# Tuning a helical minibinder against RecX

Target, regulatory protein RecX: MSFARKPARPRPPLNEPALYDYALKALGRRMRTEAELRRLLYPRVEPGPSGDHLVTTVLARLKEHGYLNDQSFAETYARLRQENEKLGQRAVRQKLAQKGVAAPTINEAVESRYAATDEEALARAHLERKRVRKPENEKETARVLRRLVAAGFSTSVIYKILRQWNVPDESLAALDNLDSSESLDE

Starting 69-residue minibinder: MSREAQRRALRRLLEKVIEEPDFTEDDRAELDQMAEIIELFLASGSFSPESLNRILADALEEFKEEFEQ

In silico complex, binder last:
Amino acid sequence: MSFARKPARPRPPLNEPALYDYALKALGRRMRTEAELRRLLYPRVEPGPSGDHLVTTVLARLKEHGYLNDQSFAETYARLRQENEKLGQRAVRQKLAQKGVAAPTINEAVESRYAATDEEALARAHLERKRVRKPENEKETARVLRRLVAAGFSTSVIYKILRQWNVPDESLAALDNLDSSESLDE
Amino acid sequence: MSREAQRRALRRLLEKVIEEPDFTEDDRAELDQMAEIIELFLASGSFSPESLNRILADALEEFKEEFEQ
Repeated sequence: MSFARKPARPRPPLNEPALYDYALKALGRRMRTEAELRRLLYPRVEPGPSGDHLVTTVLARLKEHGYLNDQSFAETYARLRQENEKLGQRAVRQKLAQKGVAAPTINEAVESRYAATDEEALARAHLERKRVRKPENEKETARVLRRLVAAGFSTSVIYKILRQWNVPDESLAALDNLDSSESLDE
Repeated sequence: MSREAQRRALRRLLEKVIEEPDFTEDDRAELDQMAEIIELFLASGSFSPESLNRILADALEEFKEEFEQ
């Protein structure tokens, strides 16, 4: 993994106690994944194998002491994105992967969080929070389609929502199947 | 237009977008999903083929605009 390796202006590399304290302060400001913390620590040590070893040692101690835990991070992250932003699981998986969480950890946290979720209700809540109105034309429909895809909802849910918004009365359409094209036009 | 013909037309449009230099794997997955949704509408008859073509074109244009941002 390539991190920013720019030589810091003349500042001395941190020793182990100082690096550990630096890491603890960073974790106190916000929760972080192991990969995120590694990227923060790497510029503060001597470049090369001895610095790499020091970073690895500090990260291992933080994990041993319970200050660093990607499983807990993933579980909290998924809950907050679902509850506060009404995001679908695909978007959450992608963001966790970008933060360096391992795929098995992502799978466990996201499957657990989304197992009992009514995804259709979540997608509708997402649209309500964004004040998205029923689309009245193809351009608006395309915009809603793009939004729901970007929010991480499944194909079947997106299809269902858009179909229900843009399909005329199906019993009437069944009676007038040859003439119902006017309700599909525009 | 047959479902297969529309699917081929969509893939040709996607191929042009994919050639953009900052196109990512996540971008591809989003386009594939949009194409899948459009195929479901085609199969269901929920929109006319002309409406589906406009929705496709507009969705790809919106994708390109965000992609280029």

The site on RecX was largely helical, with a nonpolar patch (Leu145, Val149, Ile158, Tyr159, Leu162) bordered by charged residues (Arg90, Glu138, Arg143, Arg146, Arg163). The binder met it with helices 2 and 3 and the loop between them. Residues numbered below 70 here belong to the binder, and all higher ones to RecX.

All structures and changes in binding were computed, and none was checked by experiment. Each design was compared with the parent, the best sequence up to that point.

## The contact faces of helices 2 and 3

The first design combined p.Glu30Leu, p.Ile37Ala, p.Phe41Val and p.Ser51Tyr, and its predicted binding was much weaker. In the parent, Glu30 formed a salt bridge with Arg146, Ser51 hydrogen-bonded to Glu138, and Ile37 and Phe41 covered much of the nonpolar patch. The new complex could not be modelled reliably, but losing both charge and hydrophobic bulk was a plausible cause.

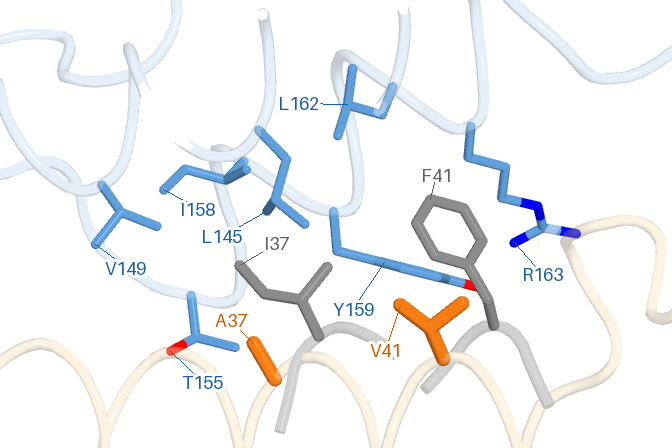
Binder p.Ile37Ala and p.Phe41Val laid onto the parent's pose near Leu145, Ile158 and Tyr159, with old side chains gray, new ones orange and target residues blue. Only one of the repeated predictions is pictured each time, with dashes for its possible hydrogen bonds; the description keeps to bonds found in a majority of the models.

The calculation strongly disfavored p.Glu30Asp, p.Gln33Lys, p.Ser51Tyr and p.Phe63Tyr together. Gln33 had hydrogen-bonded to Arg90, Thr155 and the Phe153 backbone, while Phe63 rested against Arg146. Lysine cannot accept hydrogen bonds as an amide does and might repel Arg90, though no dependable pose emerged to show this.

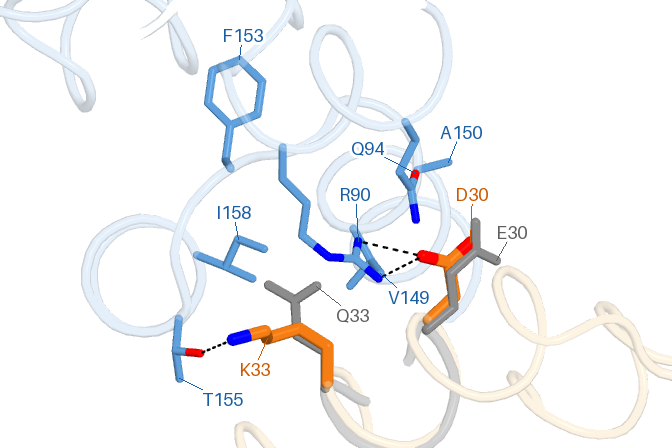
Binder p.Gln33Lys and p.Glu30Asp with target Arg90, Val149, Phe153 and Thr155.

## The loop and the flanking helices

With p.Gly45Arg alone, predicted affinity was higher. Gly45, in the loop, had no persistent target contact, and the arginine only grazed Ser183 near the RecX C-terminus. So faint a contact did not explain the gain. This design became the parent.

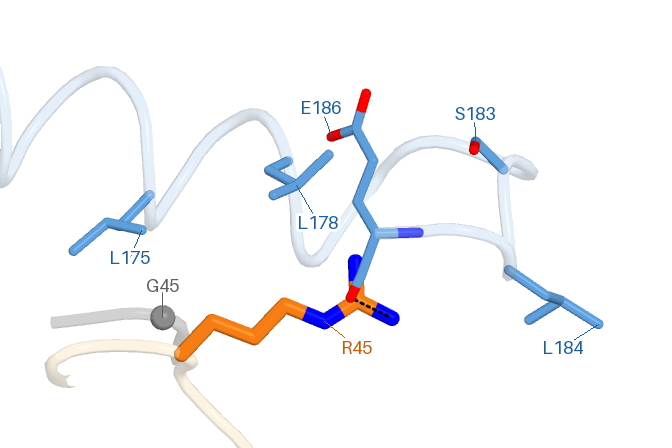
Binder p.Gly45Arg near target Ser183, Leu184 and Glu186, with the old binder laid onto the new pose.

A design carrying p.Asp26Met, p.Phe41Lys and p.Ser51Asp was expected to be a far weaker binder. Its placement was uncertain. Asp26 had touched Gln94, but the other mutations offered clearer suspects: lysine replaced a ring lying against Tyr159, Leu162 and Arg163, and aspartate put negative charge beside Glu138.

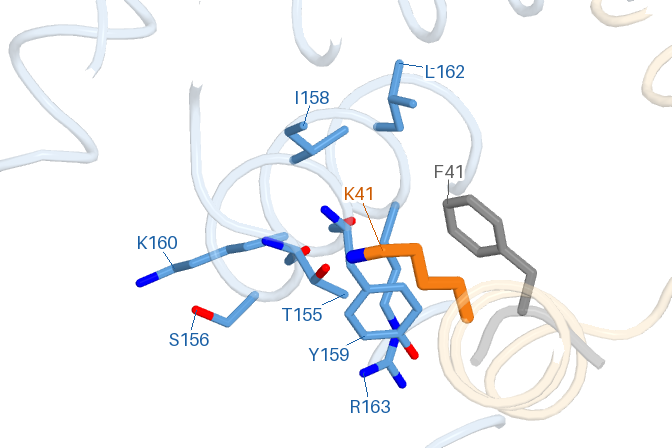
Binder p.Phe41Lys laid onto the parent's pose beside target Tyr159, Leu162 and Arg163.

On its own, p.Ser51Arg sharply reduced predicted binding. Ser51 had hydrogen-bonded to Glu138, so arginine might have seemed a natural partner, yet the binder no longer settled into a credible pose. Complementary charge was apparently not enough at a position that may suit a small side chain.

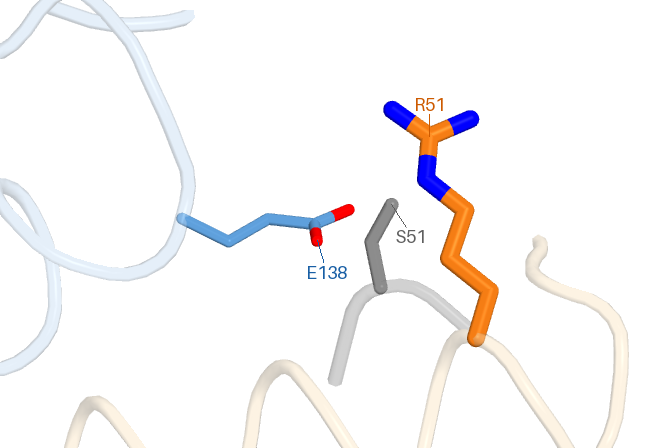
Binder p.Ser51Arg laid onto the parent's pose next to target Glu138.

## Around Arg90, Gln94 and Arg146

Predicted affinity was much lower for p.Glu30Ser. Serine hydrogen-bonded to Arg90 but gave up the Arg146 salt bridge and the packing on Val149. Elsewhere, Glu62 picked up a salt bridge to Arg146, and Ala59 lost contact with Ala142. The new polar contacts seemingly could not replace the longer side chain's reach.

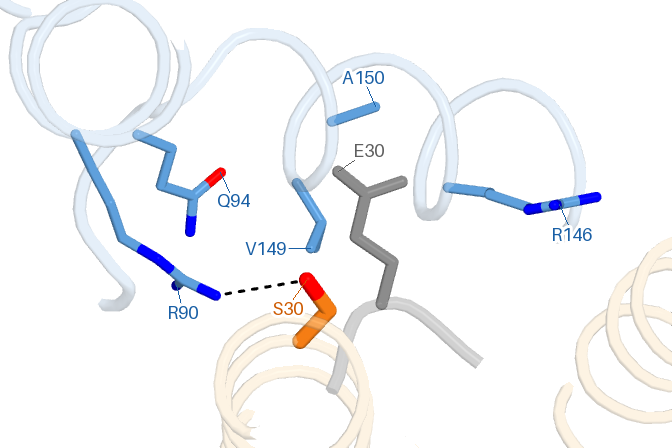
Binder p.Glu30Ser among target Arg90, Arg146 and Val149.

The combination of p.Glu30Tyr, p.Gln33Glu, p.Arg54Leu and p.Ile55Thr was heavily disfavored by the calculation, which found no trustworthy pose. The mutations altered the Gln33 hydrogen-bonding group and removed the charges pairing Glu30 with Arg146 and Arg54 with Glu138. They also made position 55 more polar where isoleucine had met Thr141 and Ala142. Any of these could have mattered.

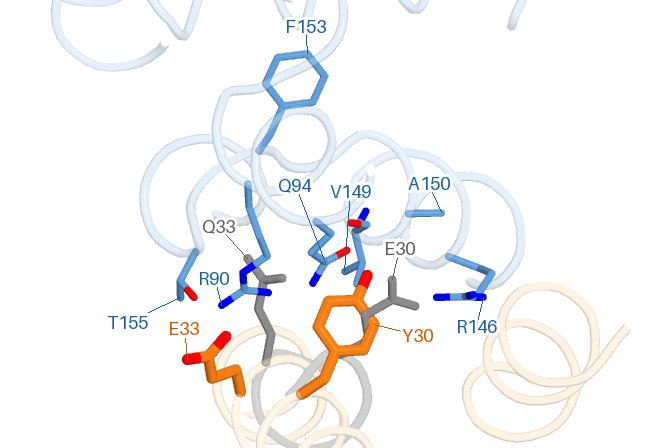
Binder p.Gln33Glu and p.Glu30Tyr laid onto the parent's pose near target Arg90, Arg146 and Thr155.

Next came p.Ala5Glu, p.Glu30Gln and p.Ile37Val, and predicted binding was stronger. Gln30 traded the Arg146 salt bridge for a hydrogen bond and stayed against Val149, suggesting that length and polarity mattered more here than charge. Val37 kept isoleucine's contacts with Leu145, Thr155 and Ile158 and added Tyr159, while Met34 gained packing on Arg146. Position 5 made no steady target contact before or after. The credit could not be divided, and all three mutations entered the parent.

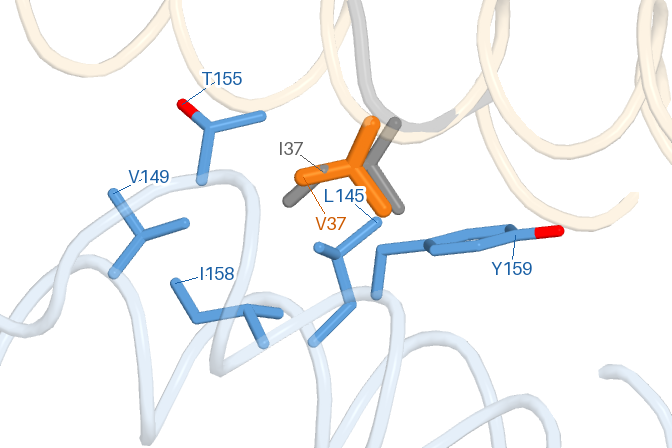
Binder p.Ile37Val against target Leu145, Thr155, Ile158 and Tyr159.

Predicted binding was far weaker with p.Gln33Ala, p.Met34Ile and p.Phe63His, and the pose was unresolved. Alanine removed the hydrogen-bonding amide, and histidine offered Arg146 a smaller, more polar ring. Branched isoleucine may also have fitted less well than flexible methionine across Leu145, Arg146 and Val149.

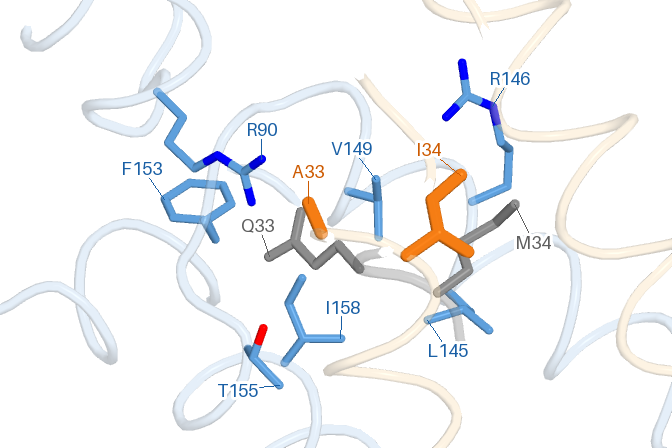
Binder p.Gln33Ala and p.Met34Ile laid onto the parent's pose near target Arg90, Leu145 and Val149.

The single mutation p.Asp26Ile lowered predicted affinity. Isoleucine kept the contact with Gln94 and reached Gln98 as well, so lost packing was not the explanation. A hydrocarbon side chain may have been a poorer neighbor for these amides, or the charge may have been useful near basic RecX.

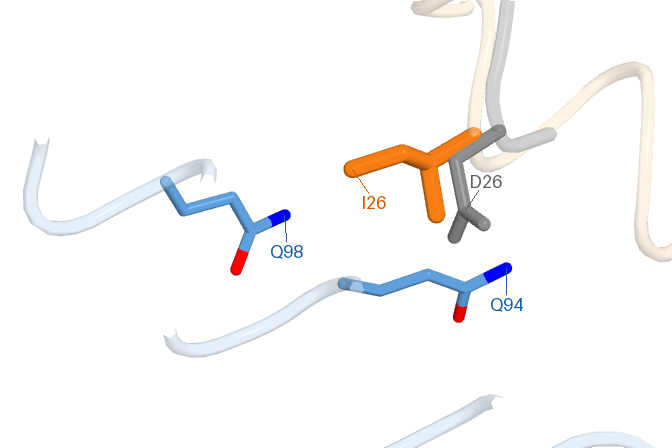
Binder p.Asp26Ile beside target Gln94 and Gln98.

## The nonpolar patch and its borders

With p.Leu40Lys, the design was expected to be a much weaker binder. Leu40 had lain against Tyr159, and the lysine variant could not be placed with confidence. The likely cost was trading a hydrophobic contact for positive charge near an already basic surface.

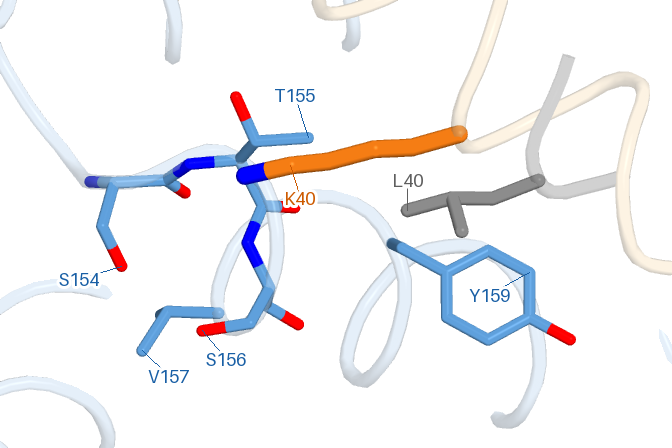
Binder p.Leu40Lys laid onto the parent's pose near target Thr155 and Tyr159.

The calculation strongly disfavored a design with p.Ala29Arg, p.Met34Ile, p.Ser46Gln and p.Ala59Leu. In the parent, Ala29 brushed Arg90, Ser46 lightly touched Tyr159 and Arg163, and Ala59 sat against Ala142. Repulsion from Arg90, crowding at Ala142 and the loss of Met34 were all possible, but the model was too uncertain to separate them.

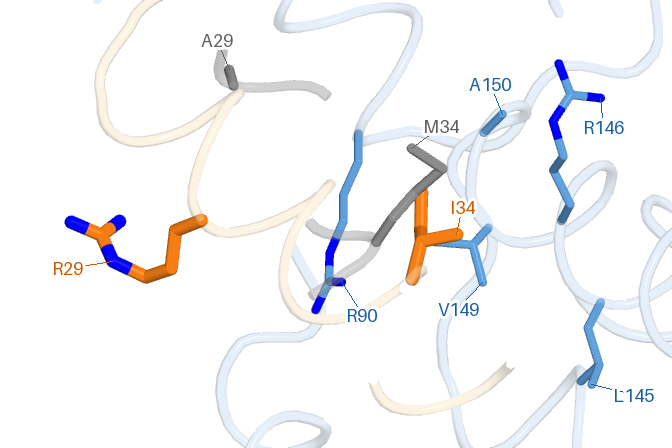
Binder p.Met34Ile and p.Ala29Arg with target Arg90, Leu145, Arg146 and Val149.

Together, p.Glu36Asp, p.Leu40Phe, p.Glu62Arg and p.Phe63Leu greatly reduced predicted binding. No reliable pose was obtained. The charge reversal at position 62 turned a salt bridge with Arg143 into a probable repulsion. The other mutations shortened the hydrogen-bond partner of Thr155 and reshaped the side chains facing Tyr159 and Arg146.

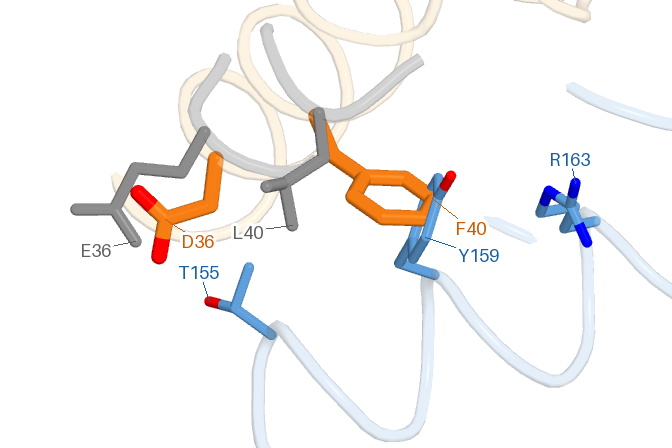
Binder p.Leu40Phe and p.Glu36Asp laid onto the parent's pose near target Thr155 and Tyr159.

Predicted affinity was far lower for p.Met34Tyr, p.Glu36Tyr and p.Ser44Asn, and the binding mode was unclear. Bulky rings replaced the methionine on the nonpolar patch and the glutamate bonded to Thr155, possibly crowding the interface. Asparagine took the place of a serine that had hydrogen-bonded to Tyr159.

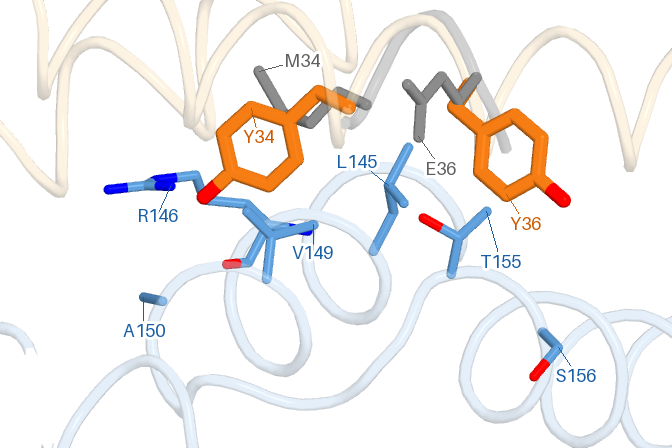
Binder p.Met34Tyr and p.Glu36Tyr laid onto the parent's pose near target Leu145, Val149 and Thr155.

The mutations p.Asp26Glu, p.Ala29Asn and p.Phe63Met gave much weaker predicted binding, without a convincing pose. The first two enlarged side chains near Gln94 and Arg90, and the third took away the ring lying on Arg146. Aromatic rings pair well with arginine, but the contribution of Phe63 was not isolated.

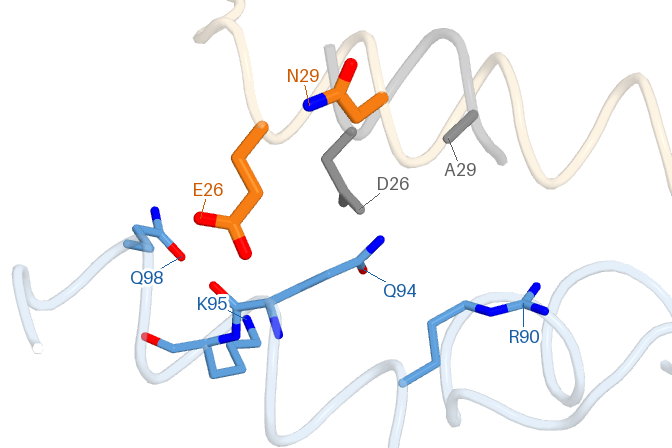
Binder p.Asp26Glu and p.Ala29Asn with target Arg90, Gln94 and Gln98.

A design with p.Met34Val, p.Arg45Lys and p.Ser51Arg was expected to be a far weaker binder. Val34 retained Leu145 and Val149 but no longer reached Arg146, and Lys45 lost the faint contact that Arg45 made with Asp185 in this parent. Here Arg51 did form a salt bridge with Glu138, and Asp58 gained a hydrogen bond to the Lys139 backbone. However, the Gln30–Arg146 and Gln33–Thr155 hydrogen bonds disappeared, as did the packing of Ala59 on Ala142. The local gains apparently came at the expense of the wider fit.

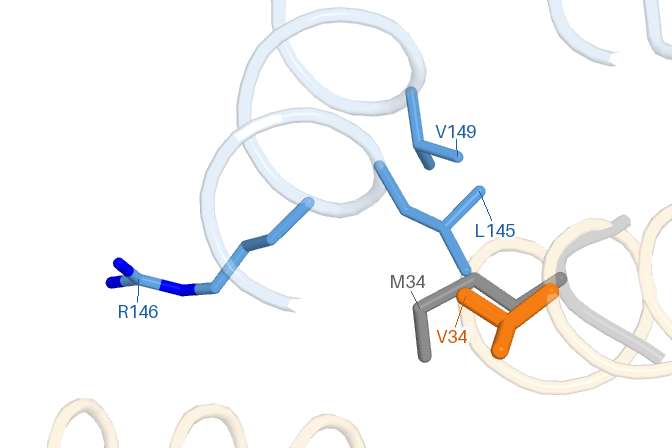
Binder p.Met34Val beside target Leu145, Arg146 and Val149.

With p.Phe41Leu, p.Ser44Glu, p.Phe47Trp and p.Pro49Ala, predicted binding was improved. Leu41 preserved the contacts with Tyr159, Leu162 and Arg163. Glu44 kept serine's hydrogen bond to Tyr159, packed against that residue and Arg163, and added a salt bridge with Arg163. Trp47 lay on Asn166 as phenylalanine had, and neither residue at position 49 had a steady target contact. Glu44 offered the most visible explanation, although it was never tested alone. All four mutations were kept.

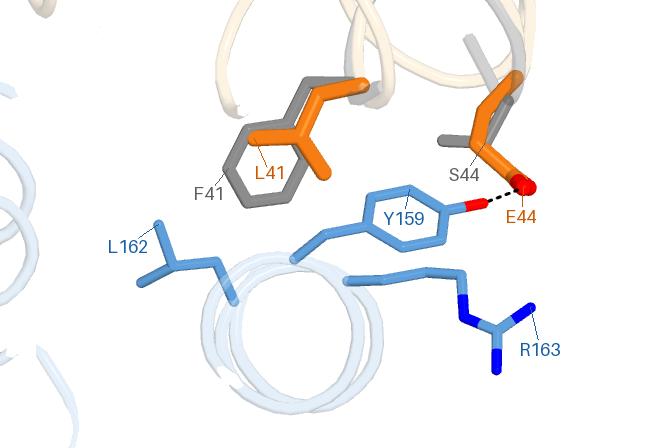
Binder p.Phe41Leu and p.Ser44Glu against target Tyr159, Leu162 and Arg163, with the old binder laid onto the new pose.

## The whole interface

That design was the best overall, with a confidently modelled interface and much higher predicted affinity than the start. It carried p.Ala5Glu, p.Glu30Gln, p.Ile37Val, p.Phe41Leu, p.Ser44Glu, p.Gly45Arg, p.Phe47Trp and p.Pro49Ala.

Final sequence: MSREEQRRALRRLLEKVIEEPDFTEDDRAQLDQMAEVIELLLAERSWSAESLNRILADALEEFKEEFEQ

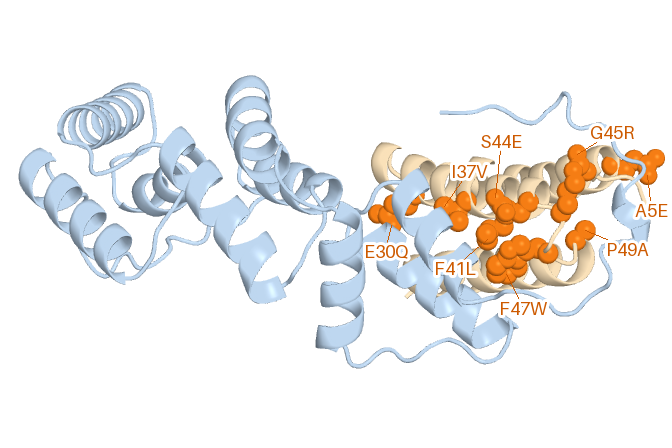
The final complex, with RecX pale blue, the binder pale orange and side chains that differ from the start as orange spheres.

The predictions favored moderately sized hydrophobic side chains over the RecX nonpolar patch: Met34, Val37, Leu40 and Leu41 on helix 2, with Ile55 and Ala59 against Ala142. Around these, they favored a long polar residue at position 30 against Val149, Gln33 bonding to Arg90, Thr155 and Phe153, and acidic Glu44, Glu62 and Glu66 facing Arg163, Arg143 and Arg146. Small Ser51 and basic Arg54 served Glu138, while Arg45 helped for unclear reasons.

Single mutations argued against lysine at position 40, arginine at 51, serine at 30 and isoleucine at 26. Every design that replaced Gln33, Met34 or Phe63 was also disfavored, though always with other mutations present. Overall, the calculation favored keeping the hydrophobic center and its hydrogen bonds intact while matching the charges at the rim.